Our target is a protein with a 2Fe-2S ferredoxin-type domain from a Nitrospinota bacterium. The site is made mostly of loops, with some helix and strand alongside, and the binder is an antibody Fv whose heavy and light chains are each numbered sequentially.

Here is the target: MSGTSLEGGGFIDRPGSRAAHLKGARPLASIRIQNFDTVHEADIGSTILEANLDNDVDHPNDCGGNCACSTCKVIVISGAEFISPQEEDERDTLDAYGWDPGDYRLSCQCAFESEGEVVIEFPEPE

And here is the starting antibody: VH: QVKLVQSGAEVKKPGASVKVSCKASGYNFRHYYIAWVRQAPGQGLEWIGEILPVVNWANYAQKFQGRATMTADTSTSTVYMELSSLRSEDTAVYYCARDQPRRIGMDVWGQGTTVTVSS VL: DIQMTQSPSSLSASVGDRVTITCQASQDIDNNLNWYQQKPGKAPKLLIYYANSLQSGVPSRFSGSGSGTDYTFTISSLQPEDIATYYCQQVNEYPFTFGGGTKVEIK

On the target, keep an eye on the loop from G24 to P27, the stretch from D43 to S46, the helical E50 and D54, and the loop carrying A111 and E113. Every structure and effect you will see is computed, and none has been confirmed by experiment. Each step mutates the best design so far, the incumbent, and is compared with it.

We begin with heavy Y33L, heavy P101R and light Y94A. Both tyrosines lie against target R26, the light one also against A25, and the proline rests on target G45 and S46. The prediction flags a loss of affinity, so we keep the starting design. No reliable pose emerges. Removing aromatic cover from the arginine could be responsible, but so could the bulk added at 101.

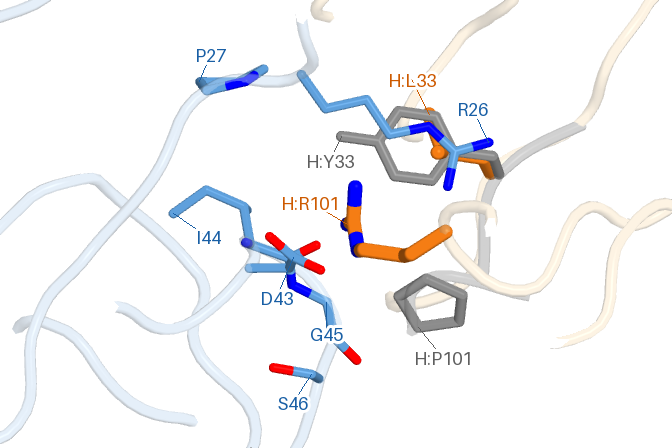
Heavy P101R and Y33L laid onto the earlier pose, with old side chains gray, new ones orange, and target residues including R26, G45 and S46 blue. Dashes in these pictures mark polar contacts in a single prediction; a bond that most other predictions lack is treated as absent in the text.

Next is heavy L52Y, at a leucine that packs against target I44. Predicted recognition of the target is poorer than the incumbent's. The variant cannot be placed with confidence, so we have no new contacts to inspect. Perhaps a rigid ring is too large for a space that suits leucine.

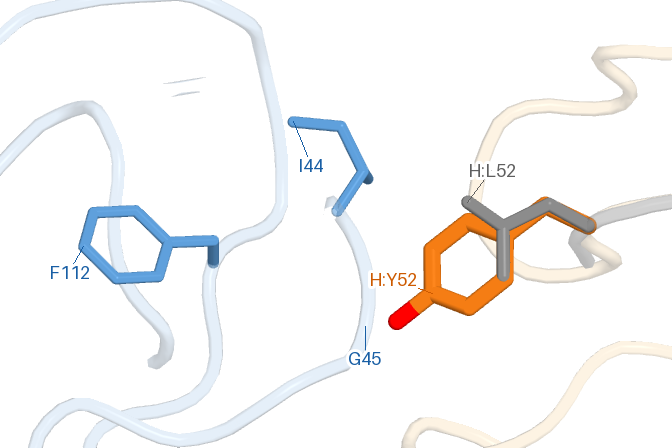
Heavy L52Y laid onto the earlier pose, beside target I44, G45 and F112.

Now take heavy R102S, in the third heavy-chain loop, where the arginine leans on target D54 and forms a salt bridge with it. The modelled interface is much more stable, and this becomes the incumbent. The pose shifts, with the serine hydrogen-bonding to D54 and packing against target D43. A small polar side chain may let the loop settle better than a long one, even beside an acidic patch.

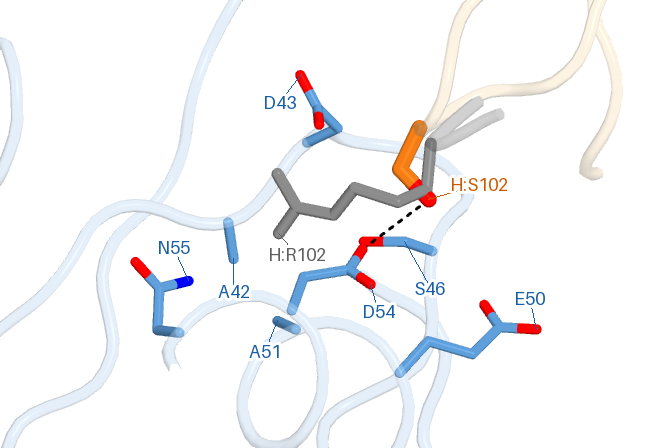
Heavy R102S among target D43, S46, E50 and D54.

We then pair heavy V55I with heavy P101A. The valine only grazes target E113, while the proline covers target G45 and S46 and makes a backbone hydrogen bond to R26. The binder is expected to attach more firmly, and both mutations carry forward. In the adjusted pose, the alanine keeps the proline's contacts and the isoleucine reaches target P27. That nonpolar contact is an appealing explanation, though neither mutation is tested separately.

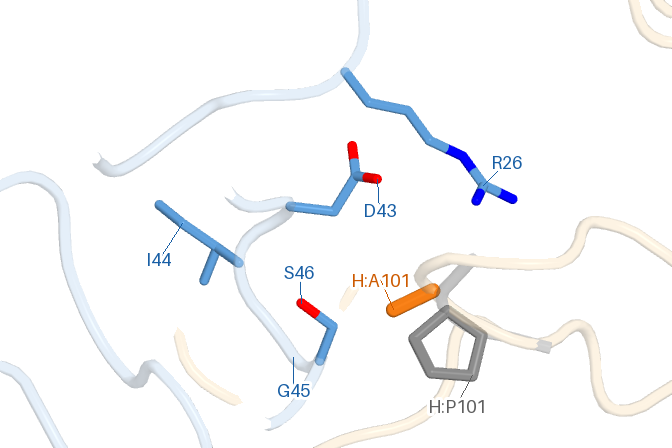
Heavy P101A with target R26, G45 and S46.

Moving to the first heavy-chain loop, we try heavy H31T. The histidine sits against target G45 and A111 and hydrogen-bonds to E113. By prediction, this variant may well bind less tightly than the incumbent. Threonine keeps the packing but loses the hydrogen bond, probably for lack of reach. Heavy S102 picks up target E50 as the pose moves, apparently without making up the difference.

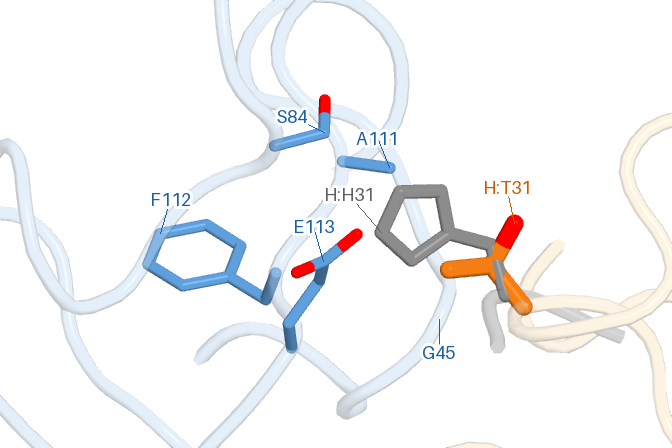
Heavy H31T near target G45, A111 and E113.

The next step introduces charges, heavy I55E and heavy A101K. The isoleucine touches target P27, and the alanine meets target R26, G45 and S46. The computed result points to an affinity loss. The lysine does form a salt bridge with target E50 and a hydrogen bond to the G45 backbone, but the backbone bond to R26 goes. The glutamate lands against target S114 and the like-charged E113, and heavy W57 slips off R26. The new polar contacts seem not to repay these costs.

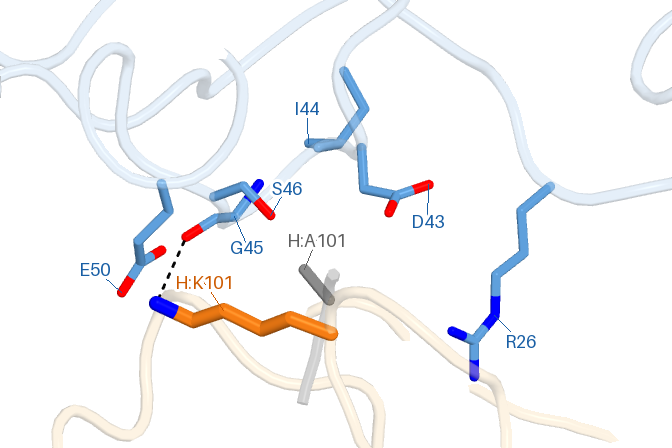
Heavy A101K with target R26, G45, S46 and E50.

Consider heavy Y33F with heavy V54T, at residues that pack against target R26 and E113 respectively. Recognition is predicted to fall far below the incumbent's. Both contacts survive, and the threonine even adds a hydrogen bond to the E113 backbone, although heavy H31 leaves target G45 as the pose changes. The contacts hardly explain so large a drop.

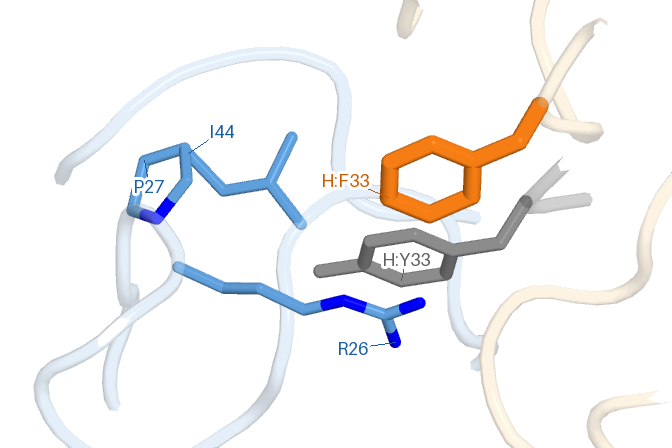
Heavy Y33F beside target R26, P27 and I44.

Now we combine heavy N56L and heavy I104V. The asparagine has no consistent contact with the target, and the isoleucine lies against target R26. The modelled interface is about as stable as before, and the incumbent stays. Despite a shift in pose, the leucine finds no steady partner and the valine still meets R26. Valine shares isoleucine's branching next to the backbone, which may be enough here.

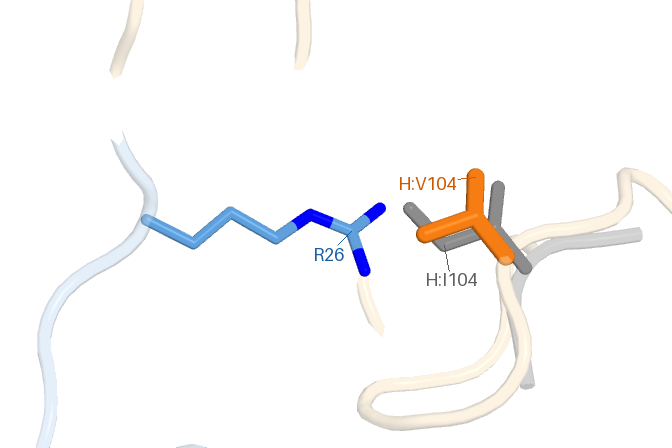
Heavy I104V next to target R26.

Heavy R30Y and heavy D99E both alter salt bridges, the arginine's with target E113 and the aspartate's with target R26. We expect this binder to hold on less firmly. The tyrosine merely packs against E113, while the glutamate keeps its bridge. The antibody moves, gaining contacts with target H21 and L22, but heavy H31 loses its hydrogen bond to E113, and heavy Q100 and A101 lose their backbone bonds to R26. Either the missing charge or the longer acid could be disturbing the fit.

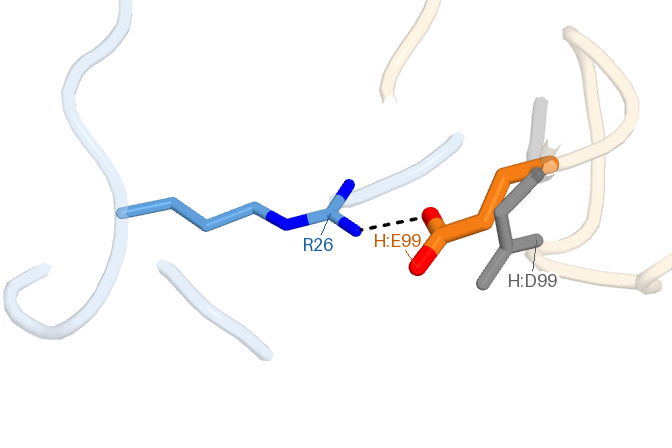
Heavy D99E and target R26, with the old binder laid onto the new pose.

Next come heavy H31Y, heavy W57G and light Y94E. The histidine contacts target G45, A111 and E113, the tryptophan covers target R26 and P27, and the tyrosine covers target A25 and R26. This variant may well bind far less tightly, according to the prediction. It has no dependable pose. Stripping large rings from around R26 is a likely cause, though we cannot separate that from the change at 31.

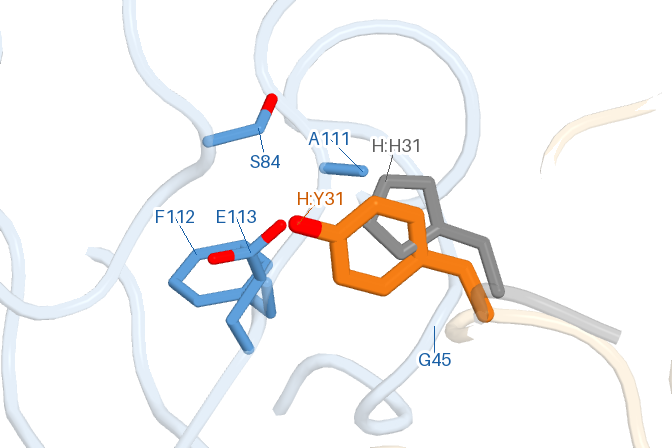
Heavy H31Y laid onto the earlier pose, near target G45, A111 and E113.

We turn to heavy V54I with heavy S102K. The valine packs against target E113, and the serine by now only brushes target D43, S46, E50 and D54. The prediction signals a large loss of affinity. The isoleucine stays on E113, but the lysine just skims D43 and D54, and heavy A101 comes away from target G45 and S46. A long side chain at 102 may displace the loop, which would agree with the arginine result, although the isoleucine could contribute too.

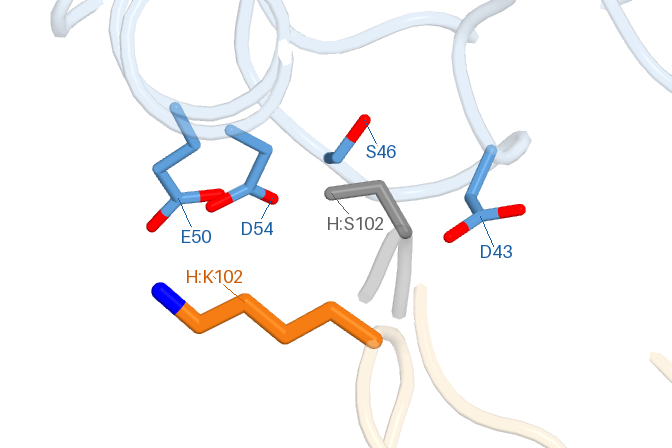
Heavy S102K facing target D43, S46, E50 and D54.

Heavy D99L, heavy I104L and light Y94F all change neighbors of target R26. The aspartate pairs with its charge, the isoleucine packs against it, and the tyrosine spans it and target A25. Computed recognition is far poorer than the incumbent's. Heavy L99 scarcely reaches R26, heavy L104 moves to target A19 and L22, and light F94 adds L22 to its old contacts. The backbone bonds from heavy Q100 and A101 to R26 disappear. New contacts around target R18 and H21 seem a poor substitute for that hold on the arginine.

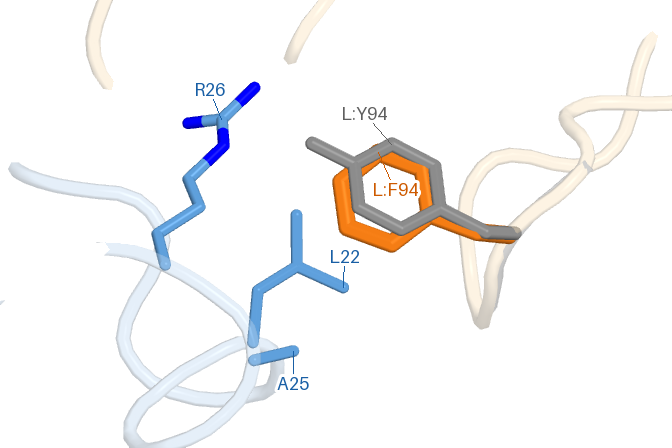
Light Y94F with target L22, A25 and R26, the old binder laid onto the new pose.

Here we shorten side chains with heavy L52T, W57S and S102G. The leucine sits on target I44, the tryptophan on target R26 and P27, and the serine lightly meets the region of target D43 and D54. The interface is predicted to be much less stable. No trustworthy pose results. Lost nonpolar surface is a reasonable suspect, and glycine may also loosen the loop.

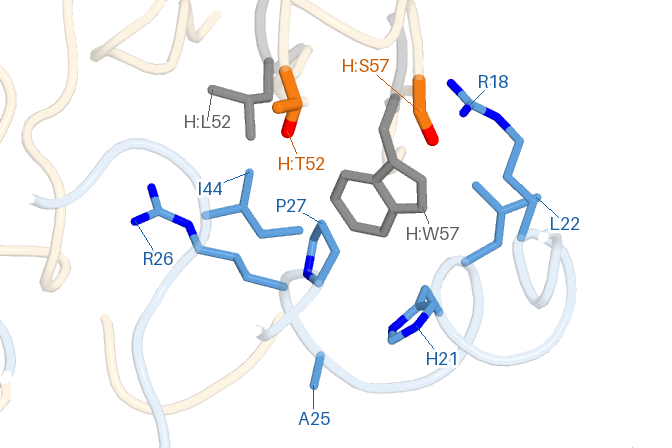
Heavy W57S and L52T laid onto the earlier pose, near target R26, P27 and I44.

Now we look at heavy I104L by itself, replacing the isoleucine that rests against target R26. The binder is expected to attach far less firmly. The leucine makes no lasting contact, and in the shifted pose heavy H31 leaves target G45, while light N32 and F96 find target R18 and L22. Since leucine and isoleucine are the same size and valine appears tolerated, the position of the branch probably matters. This mutation could also account for much of the loss when it accompanied heavy D99L and light Y94F.

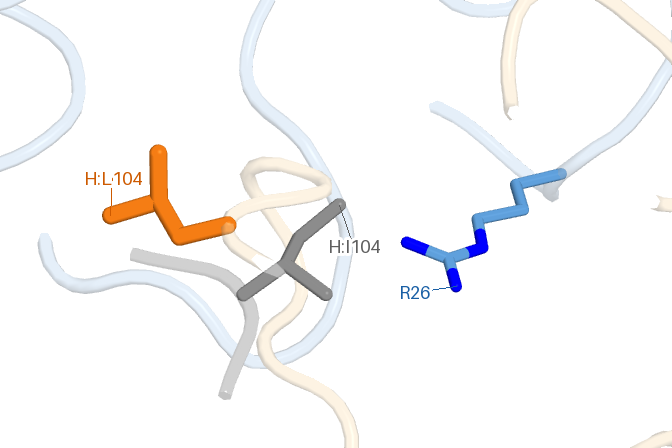
Heavy I104L beside target R26.

We follow with heavy V54L and heavy Q100G. The valine contacts target E113, and the glutamine's backbone hydrogen-bonds to target R26. On the prediction, this pair may well bind much less tightly than the incumbent. We get no convincing pose. Glycine can still make a backbone bond, but its flexibility may unsettle the loop, or leucine may fit badly at 54.

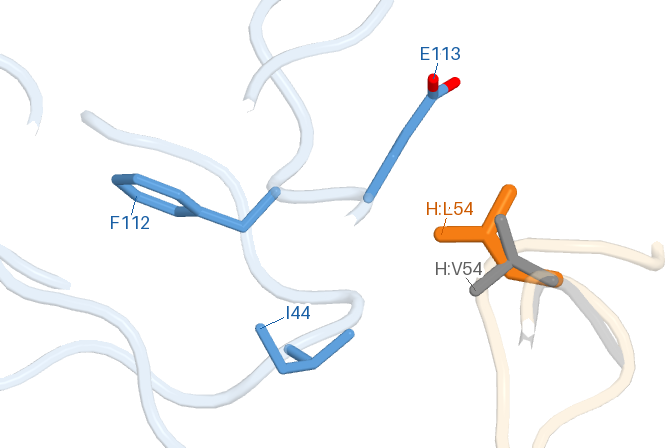
Heavy V54L near target I44, F112 and E113.

Then we have heavy N28T, heavy A101P and light N92D. Neither asparagine touches the target consistently, while the alanine packs on target G45 and S46 and bonds to R26 through its backbone. The prediction flags a gain in affinity, and all three mutations are kept. The restored proline makes the same contacts, and the threonine and aspartate have no steady partners. As the pose adjusts, heavy H31 packs against target E113 and heavy S102 against D43. Proline may stiffen the loop, but the contacts cannot tell us which mutation helps.

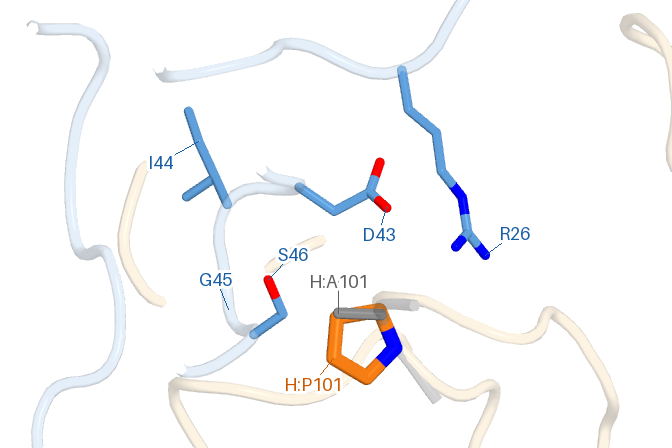
Heavy A101P with target R26, G45 and S46.

That gives us our best design overall: VH: QVKLVQSGAEVKKPGASVKVSCKASGYTFRHYYIAWVRQAPGQGLEWIGEILPVINWANYAQKFQGRATMTADTSTSTVYMELSSLRSEDTAVYYCARDQPSRIGMDVWGQGTTVTVSS VL: DIQMTQSPSSLSASVGDRVTITCQASQDIDNNLNWYQQKPGKAPKLLIYYANSLQSGVPSRFSGSGSGTDYTFTISSLQPEDIATYYCQQVDEYPFTFGGGTKVEIK

It differs from the start by heavy N28T, V55I and R102S and light N92D. Its predicted binding is far better and its modelled interface is confident, with heavy R103 forming a salt bridge to target D54.

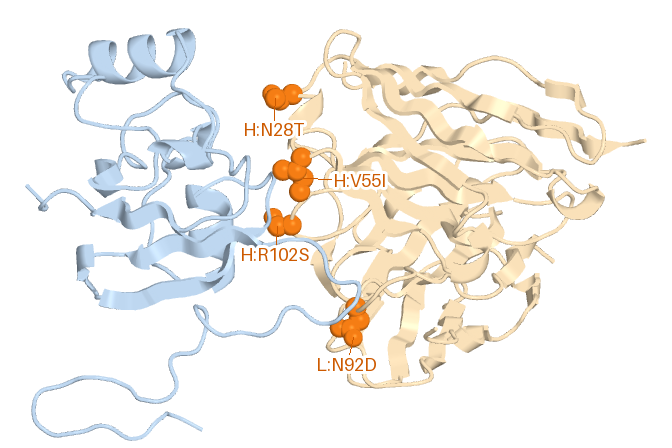
The whole final complex, with the target pale blue, the binder pale orange, and side chains that differ from the start as orange spheres.

So what does this target want? The predictions favor, above all, a close fit around target R26. That means acids at heavy E50 and D99, aromatic rings at heavy Y33, heavy W57 and light Y94, backbone hydrogen bonds from heavy Q100 and P101, and a side chain branched next to the backbone at heavy 104, isoleucine or perhaps valine.

Around that center, they favor leucine at heavy 52 against target I44, isoleucine at heavy 55 against target P27, and compact proline or alanine at heavy 101 over target G45 and S46. Heavy 102 does best with a small polar serine. Target E113 is best served by heavy R30 for charge, H31 for a hydrogen bond and V54 for packing, though several of these preferences rest on combined mutations.

The clearest things to avoid are tyrosine at heavy 52, threonine at heavy 31 and leucine at heavy 104. Be wary, too, of long positive side chains at heavy 101 or 102, however inviting the nearby acids look, and of trading the hold on target R26 for new contacts elsewhere.